Scientist: The target is a DUF3253 domain-containing protein from Methylovirgula sp. 4M-Z18: MDDILIAMCADVGAEKTIDPIAAAKAAGEARGGDELAWRSLLTEVRQTAVGLARQGKLVIYRKGKPADPDDFRGVYRIGLPRSE

The starting design is a 94-residue minibinder: MSAKERAINDIVRRVAELQRRHPSVDVDDLLLVALYYGAQFREAVRAGSPDQARIARFLLSYLRQVFPRLSPAQQRELRDIIRRAEDLLRRAEQ

Computed backbone of the complex, before any changes:
Amino acid sequence: MDDILIAMCADVGAEKTIDPIAAAKAAGEARGGDELAWRSLLTEVRQTAVGLARQGKLVIYRKGKPADPDDFRGVYRIGLPRSE
Amino acid sequence: MSAKERAINDIVRRVAELQRRHPSVDVDDLLLVALYYGAQFREAVRAGSPDQARIARFLLSYLRQVFPRLSPAQQRELRDIIRRAEDLLRRAEQ
């Protein structure tokens, strides 16, 4: 899961973010699952994104702004750290 | 706006309200899924595509999958949302 999130974020570049559902779909496909396998992977995507954000490798974004990976709620996106 | 589009918009709105009243990780993920399938369902309805039934079925399946993981308070609210999704599927299959 880590490699999938990092690669997808790198592919869209630092100025963009990815949808957690897109990440879950990519993981489901990579694991040989059907088009619905992603539905069970959404929790793993969230946990992986939180872990990578704690390590400073990725950032959780809400409404276009970085969010605290230990204290966020609602709809989120995942992306690369940005220079200020 | 069609009756099906109004119905899916109502479902999404009710999931968002559930998330605000009784937040949890499972309901946050439910809102992500409802927004995703909601957008796809509206597009399928506008295009007259038979995919609308498949999309409604996927949403309903996800709601039922999440239901047992929720608190009693969340379940009470989700029951109405599930009933509305069942009605939407019936419309989409016709």

Where do they meet?

Colleague: The binder's second and third helices lie against a helical surface of the target, where Ile21, Trp38 and Leu42 sit among the positively charged Lys25, Arg39 and Arg46. A target loop, Arg73 to Tyr76, extends the site. All structures and binding outcomes here are computed estimates, not measurements.

Scientist: Each trial is compared with the best design so far, the baseline. What happens with the binder substitution Tyr36Met? This second-helix tyrosine rests against the target's Ile21 and Lys25 and hydrogen-bonds to the lysine.

Colleague: Predicted binding is reduced. The variant has no reliable placement on the target, so I can only infer that the ring or its hydroxyl matters.

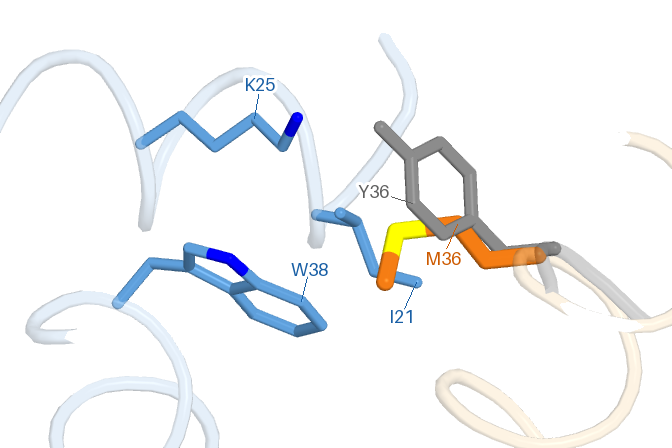
Tyr36Met overlaid on the baseline pose, with the old side chain gray, the new one orange, and target residues Ile21, Lys25 and Trp38 blue. Only one of the repeated predictions is pictured each time, with dashes for its possible hydrogen bonds; the text follows the consensus of the predictions, so the two can differ.

Scientist: And Val33Lys, on the same helix, where valine touches the target's Trp38?

Colleague: It scores below the baseline. Its position on the target is uncertain, but a long, charged side chain probably suits this nonpolar patch poorly.

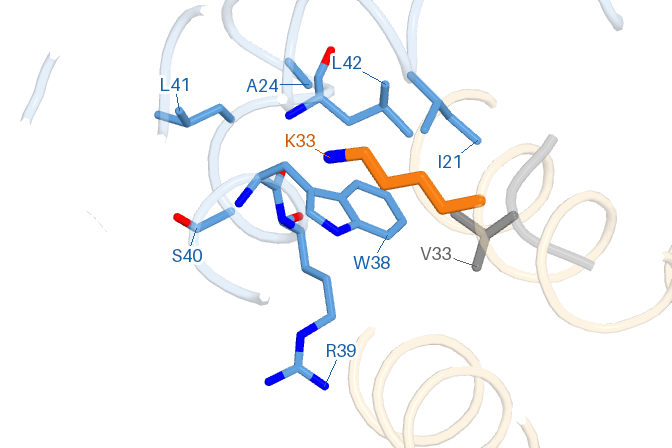
Val33Lys overlaid on the baseline pose, near target Ile21, Trp38, Arg39 and Leu42.

Scientist: In the binder's third helix, Arg54 forms a salt bridge with the target's Glu35. What does Arg54Ala do?

Colleague: The predicted effect is negative. No dependable complex emerges, though losing the charge pair is a plausible cause.

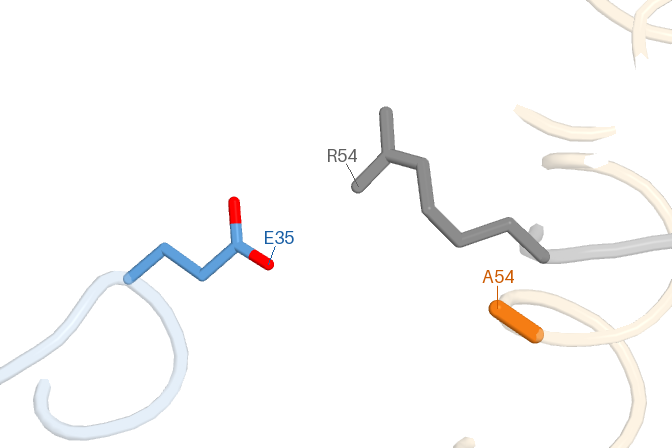
Arg54Ala with target Glu35.

Scientist: What about Asp28Pro in the second helix? The aspartate lies against the target's Gly74 and hydrogen-bonds to its backbone.

Colleague: That variant is predicted to bind more weakly, and its docking is unresolved. Proline cannot make that side-chain bond and may also distort the helix.

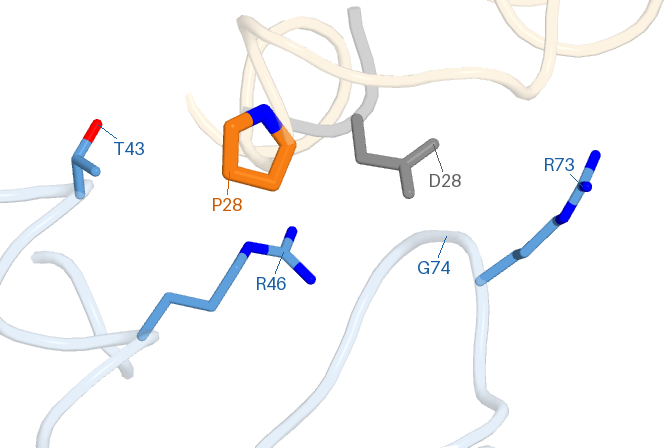
Asp28Pro overlaid on the baseline pose, near target Thr43, Arg46, Arg73 and Gly74.

Scientist: Gln65His changes a third-helix residue that only grazes the target's Arg39. How does it fare?

Colleague: Predicted binding is improved, and His65 joins the baseline. It settles against Arg39 and hydrogen-bonds to its backbone, which may explain the gain. Elsewhere, the binder's Val33 and Tyr36 reach the target's Ile21 and Asp19, respectively. Binder Tyr37 gains a hydrogen bond to target Lys25, while binder Ser61 loses its bond to Arg39.

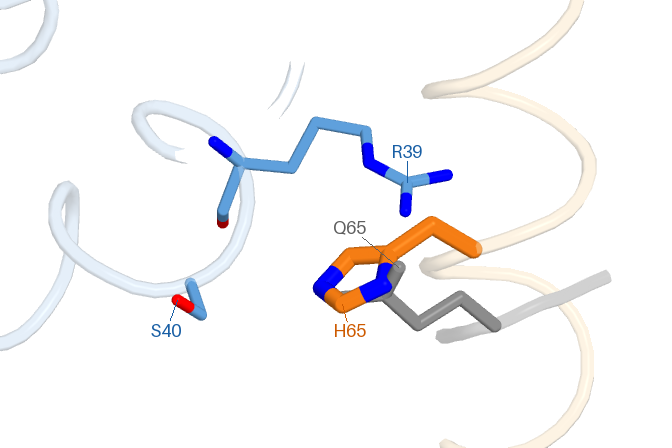
Gln65His with target Arg39 and Ser40.

Scientist: On the same helix, Phe58Glu replaces a ring lying against the target's Glu35 and Leu36. What follows?

Colleague: It scores above the baseline and is kept. Glu58 forms a salt bridge with the target's Lys25, and the binder's Ser61 regains its bond to target Arg39. These gains presumably outweigh having a negative charge near Glu35.

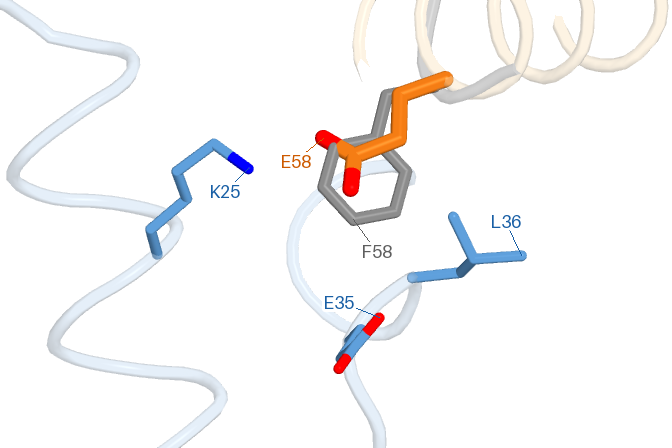
Phe58Glu with target Lys25, Glu35 and Leu36.

Scientist: The binder's Val33 now touches both Ile21 and Trp38 of the target. What about Val33Leu?

Colleague: Predicted binding is greatly reduced. Leucine touches the same two residues, so the contacts don't explain it. Since lysine also loses here, the position may have little room for anything longer than valine.

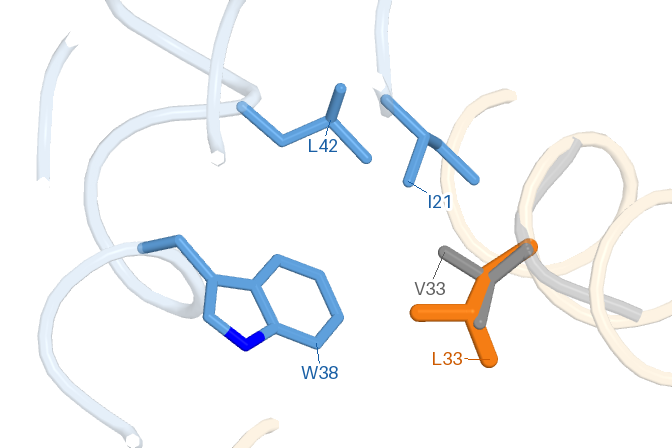
Val33Leu with target Ile21, Trp38 and Leu42.

Scientist: And Ser24Tyr, in the loop before the binder's second helix? The serine just brushes the target's Arg73.

Colleague: Predicted binding is essentially unchanged, so serine stays. Tyrosine makes equally little contact, suggesting that this side chain is peripheral.

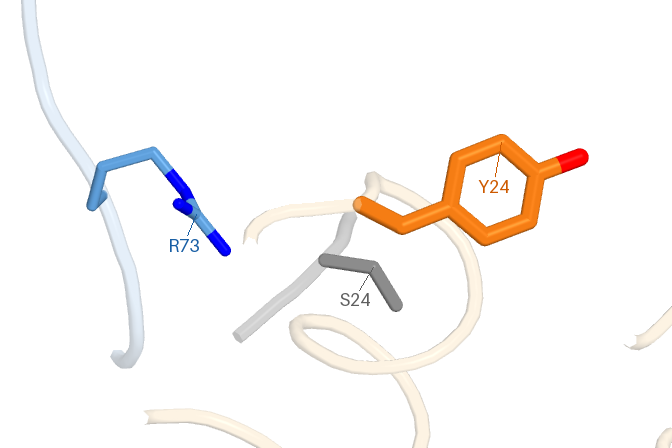
Ser24Tyr with target Arg73.

Scientist: Its loop neighbor Pro23 also has only glancing contact with Arg73 in this baseline. What does Pro23Ser do?

Colleague: It scores far below the baseline. Serine still skims Arg73, but the binder shifts. Its Leu31, Leu32 and Val33 lose contact with the target's Val75, Pro20 and Ile21, respectively, and its Arg20 approaches the like-charged target Lys63. New contacts, including a salt bridge from binder Asp28 to target Arg46, apparently don't compensate. Proline's rigidity may hold the second helix in place.

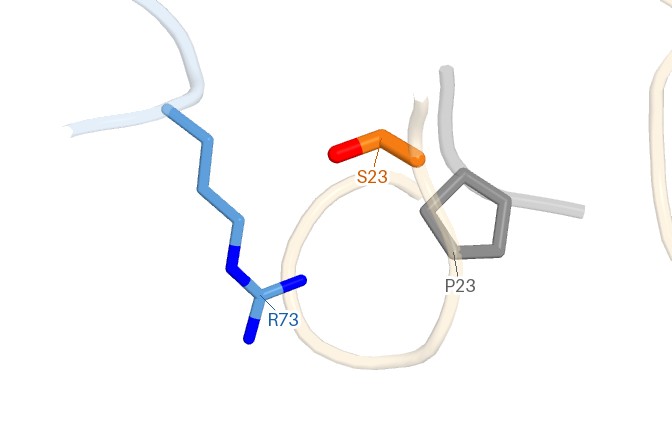
Pro23Ser with target Arg73.

Scientist: How about Tyr62Trp in the third helix, where tyrosine leans on the target's Trp38 and Arg39?

Colleague: The predicted effect is negative. Tryptophan keeps only the Arg39 contact. The target's Lys25 also loses its bonds to binder Tyr37 and Glu58, though it gains one to binder Tyr36. The larger ring may unsettle its neighbors.

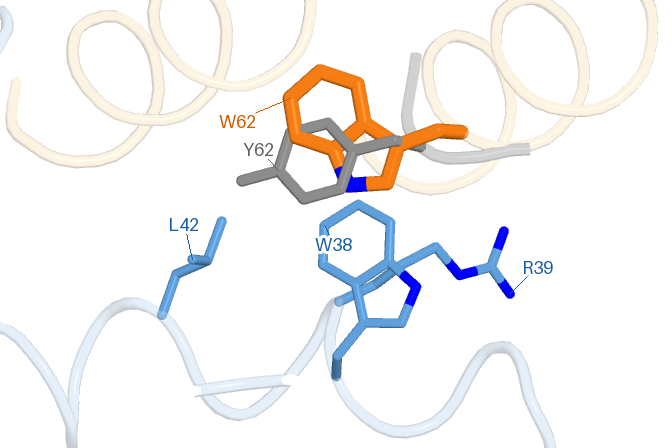
Tyr62Trp with target Trp38, Arg39 and Leu42.

Scientist: In the binder's second helix, Asp29 touches the target's Leu42 and forms a salt bridge with its Arg46. What happens with Asp29Asn?

Colleague: It is predicted to bind more tightly and becomes the baseline. Asparagine keeps the Leu42 contact and trades the salt bridge for a hydrogen bond to target Thr43. A neutral amide may be easier to bury beside leucine than a charged group, which holds water more strongly.

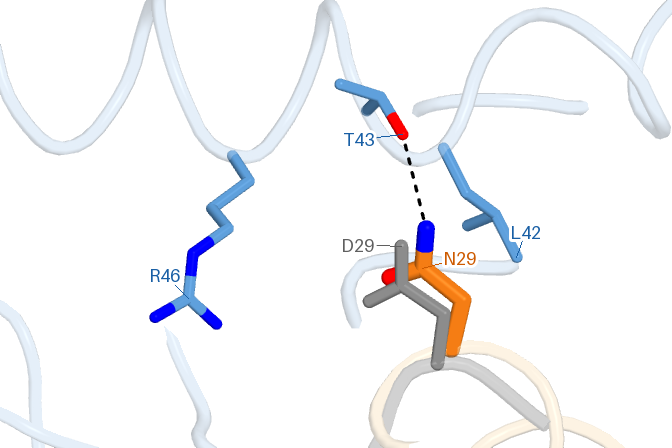
Asp29Asn with target Leu42, Thr43 and Arg46.

Scientist: And Val25Ala, a turn earlier, where valine sits at the edge of contact with the target's Thr43 and Arg46?

Colleague: It scores about level with the baseline, and valine stays. Alanine rests against Arg46. The binder gains contacts with the target loop but loses some with target Ile21 and Trp38, so the changes may cancel.

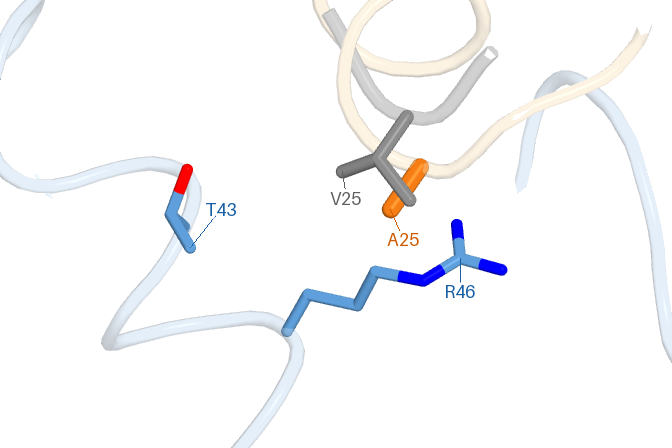
Val25Ala with target Thr43 and Arg46.

Scientist: What about Ala16Glu together with His65Arg? Ala16, in the binder's first helix, has no lasting target contact, while His65 touches the target's Arg39 and bonds to its backbone.

Colleague: Predicted binding is greatly improved, and both substitutions are carried forward. Yet Glu16 finds no consistent partner, and Arg65 puts a positive charge near Arg39, so their own contacts don't explain it. Elsewhere, binder Gln19, Val25 and Asp28 gain contacts with target Gly74, Arg46 and Arg73, respectively, while some contacts with target Tyr76, Ile21 and Lys25 disappear. The overall fit may be better, but neither substitution can be credited alone.

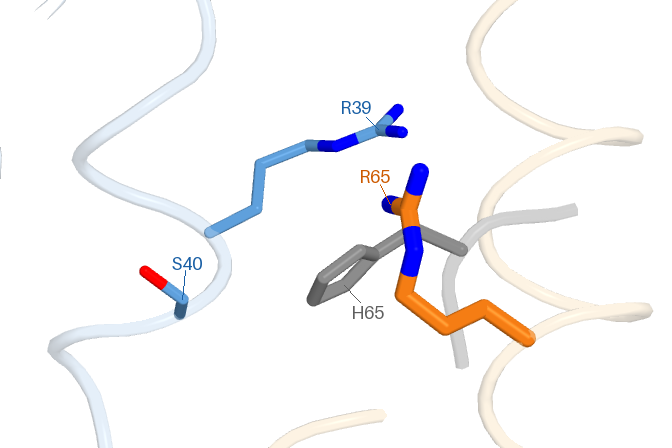
His65Arg with target Arg39 and Ser40.

Scientist: Then what does Arg65Ser do, replacing that charge beside the target's Arg39?

Colleague: The predicted effect is about neutral, so Arg65 remains. Serine has no persistent target contact. Arginine thus seems dispensable, and the preceding gain may come from adding Glu16, removing histidine, or both.

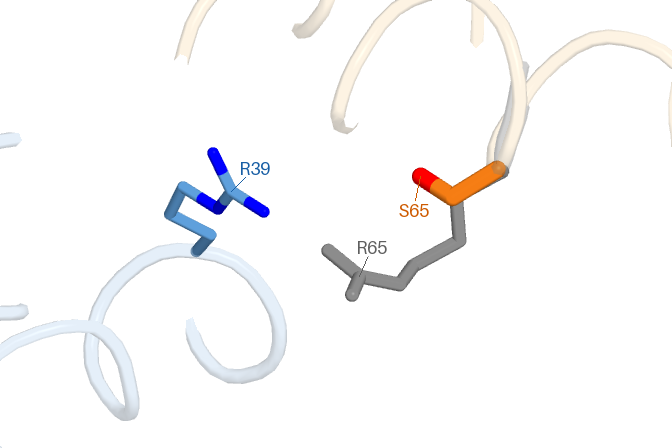
Arg65Ser with target Arg39.

Scientist: And Asn29Val? The asparagine touches the target's Leu42 and bonds to its Thr43.

Colleague: That variant scores below the baseline. Valine keeps the Leu42 contact but cannot make the hydrogen bond. Binder Leu32 regains target Tyr76, while binder Gln19 leaves target Gly74. Taken with the aspartate result, this suggests a preference for a polar but uncharged side chain.

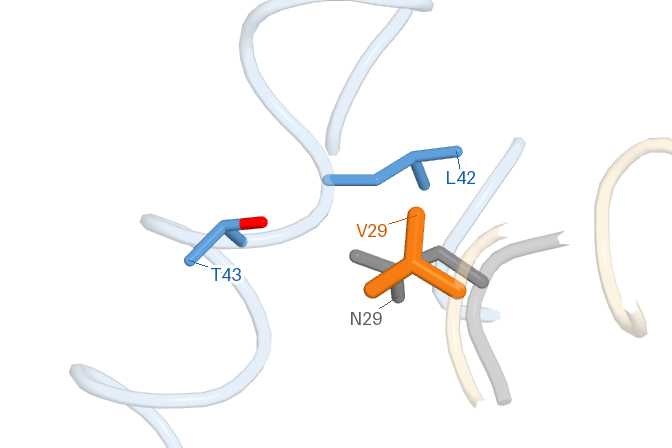
Asn29Val with target Leu42 and Thr43.

Scientist: What about Gln19Thr with Tyr37Val? The first-helix glutamine touches the target's Gly74, and the second-helix tyrosine lies against its Trp38 and hydrogen-bonds to its Arg39.

Colleague: The variant is predicted to bind much more weakly. Thr19 makes a backbone hydrogen bond with target Arg73, but Val37 has no stable contact, and binder Glu58 loses a backbone hydrogen bond with Arg39. Losing the tyrosine is a plausible cause, though this trial doesn't separate the substitutions.

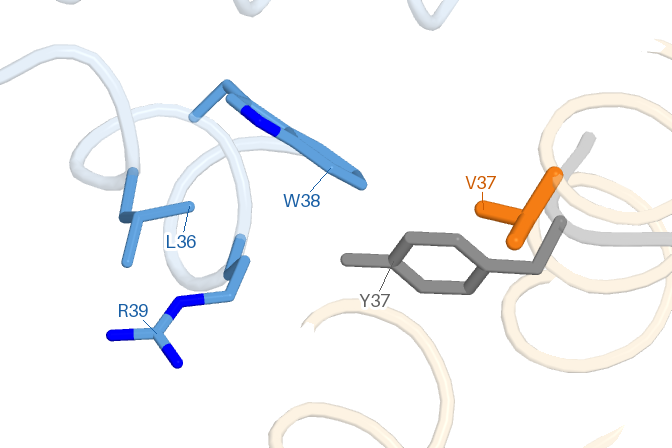
Tyr37Val with target Leu36, Trp38 and Arg39.

Scientist: And Ser61Phe with Arg65Met, both in the third helix? The serine hydrogen-bonds to the target's Arg39, and the arginine sits near that same residue.

Colleague: Predicted binding is sharply reduced, with no trustworthy model of the complex. Phenylalanine lacks the hydroxyl and may crowd Arg39. Position 65's tolerance of serine points toward Phe61 as the cause, but methionine is not tested alone.

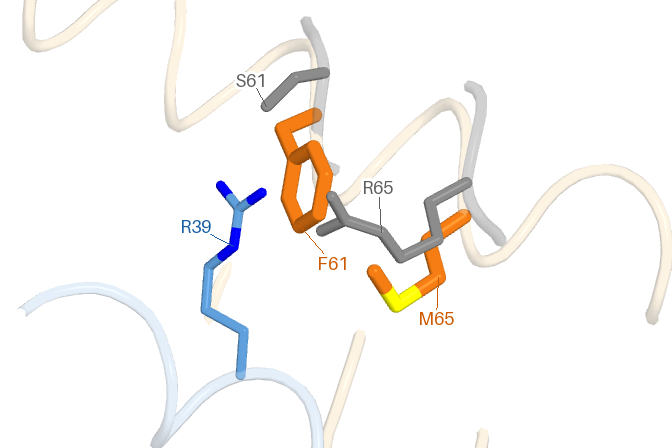
Ser61Phe and Arg65Met overlaid on the baseline pose, near target Arg39.

Scientist: Which design comes out best overall?

Colleague: The one carrying Ala16Glu, Asp29Asn, Phe58Glu and Gln65Arg, the last by way of histidine. It scores far above the start, and its interface is predicted with confidence: MSAKERAINDIVRRVEELQRRHPSVDVDNLLLVALYYGAQFREAVRAGSPDQARIARELLSYLRRVFPRLSPAQQRELRDIIRRAEDLLRRAEQ

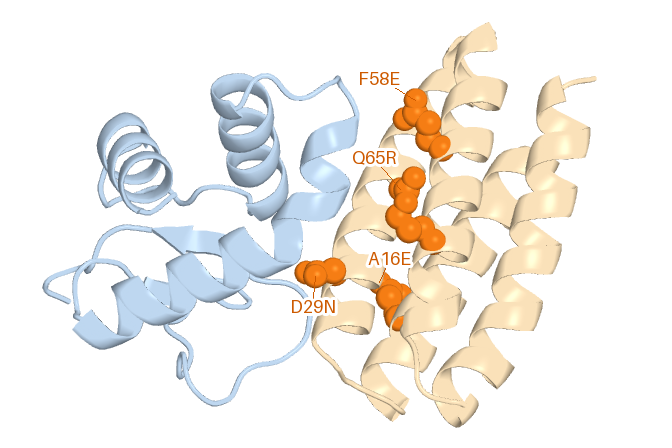
The whole final complex, with the target pale blue, the binder pale orange, and side chains that differ from the start as orange spheres.

Scientist: So what does this target want from a binder?

Colleague: The predictions favor a second helix that combines close nonpolar contact with well-placed hydrogen bonds. Its Leu31 and Leu32 cover the target's Val75, and its compact Val33 meets target Trp38. Its Tyr36 and Tyr37 also touch Trp38 while bonding to target Lys25 and Arg39, respectively. Binder Asp28 engages target Gly74 and Arg46, and a neutral amide at binder position 29 reaches target Thr43.

On the binder's third helix, they favor keeping Arg54, having Ser61 and Tyr62 beside the target's Arg39, and using glutamate over phenylalanine at 58. In the final model, that glutamate contacts target Leu36 and Arg39 rather than Lys25. Binder Glu16 and Arg65 are favored as a pair, although serine does about as well at 65.

The predictions argue against longer side chains at binder position 33, methionine at 36, tryptophan at 62 and proline at 28, and against the paired substitutions that remove Tyr37 or Ser61. They also favor keeping the binder's Pro23, which touches little but appears to keep the interface aligned.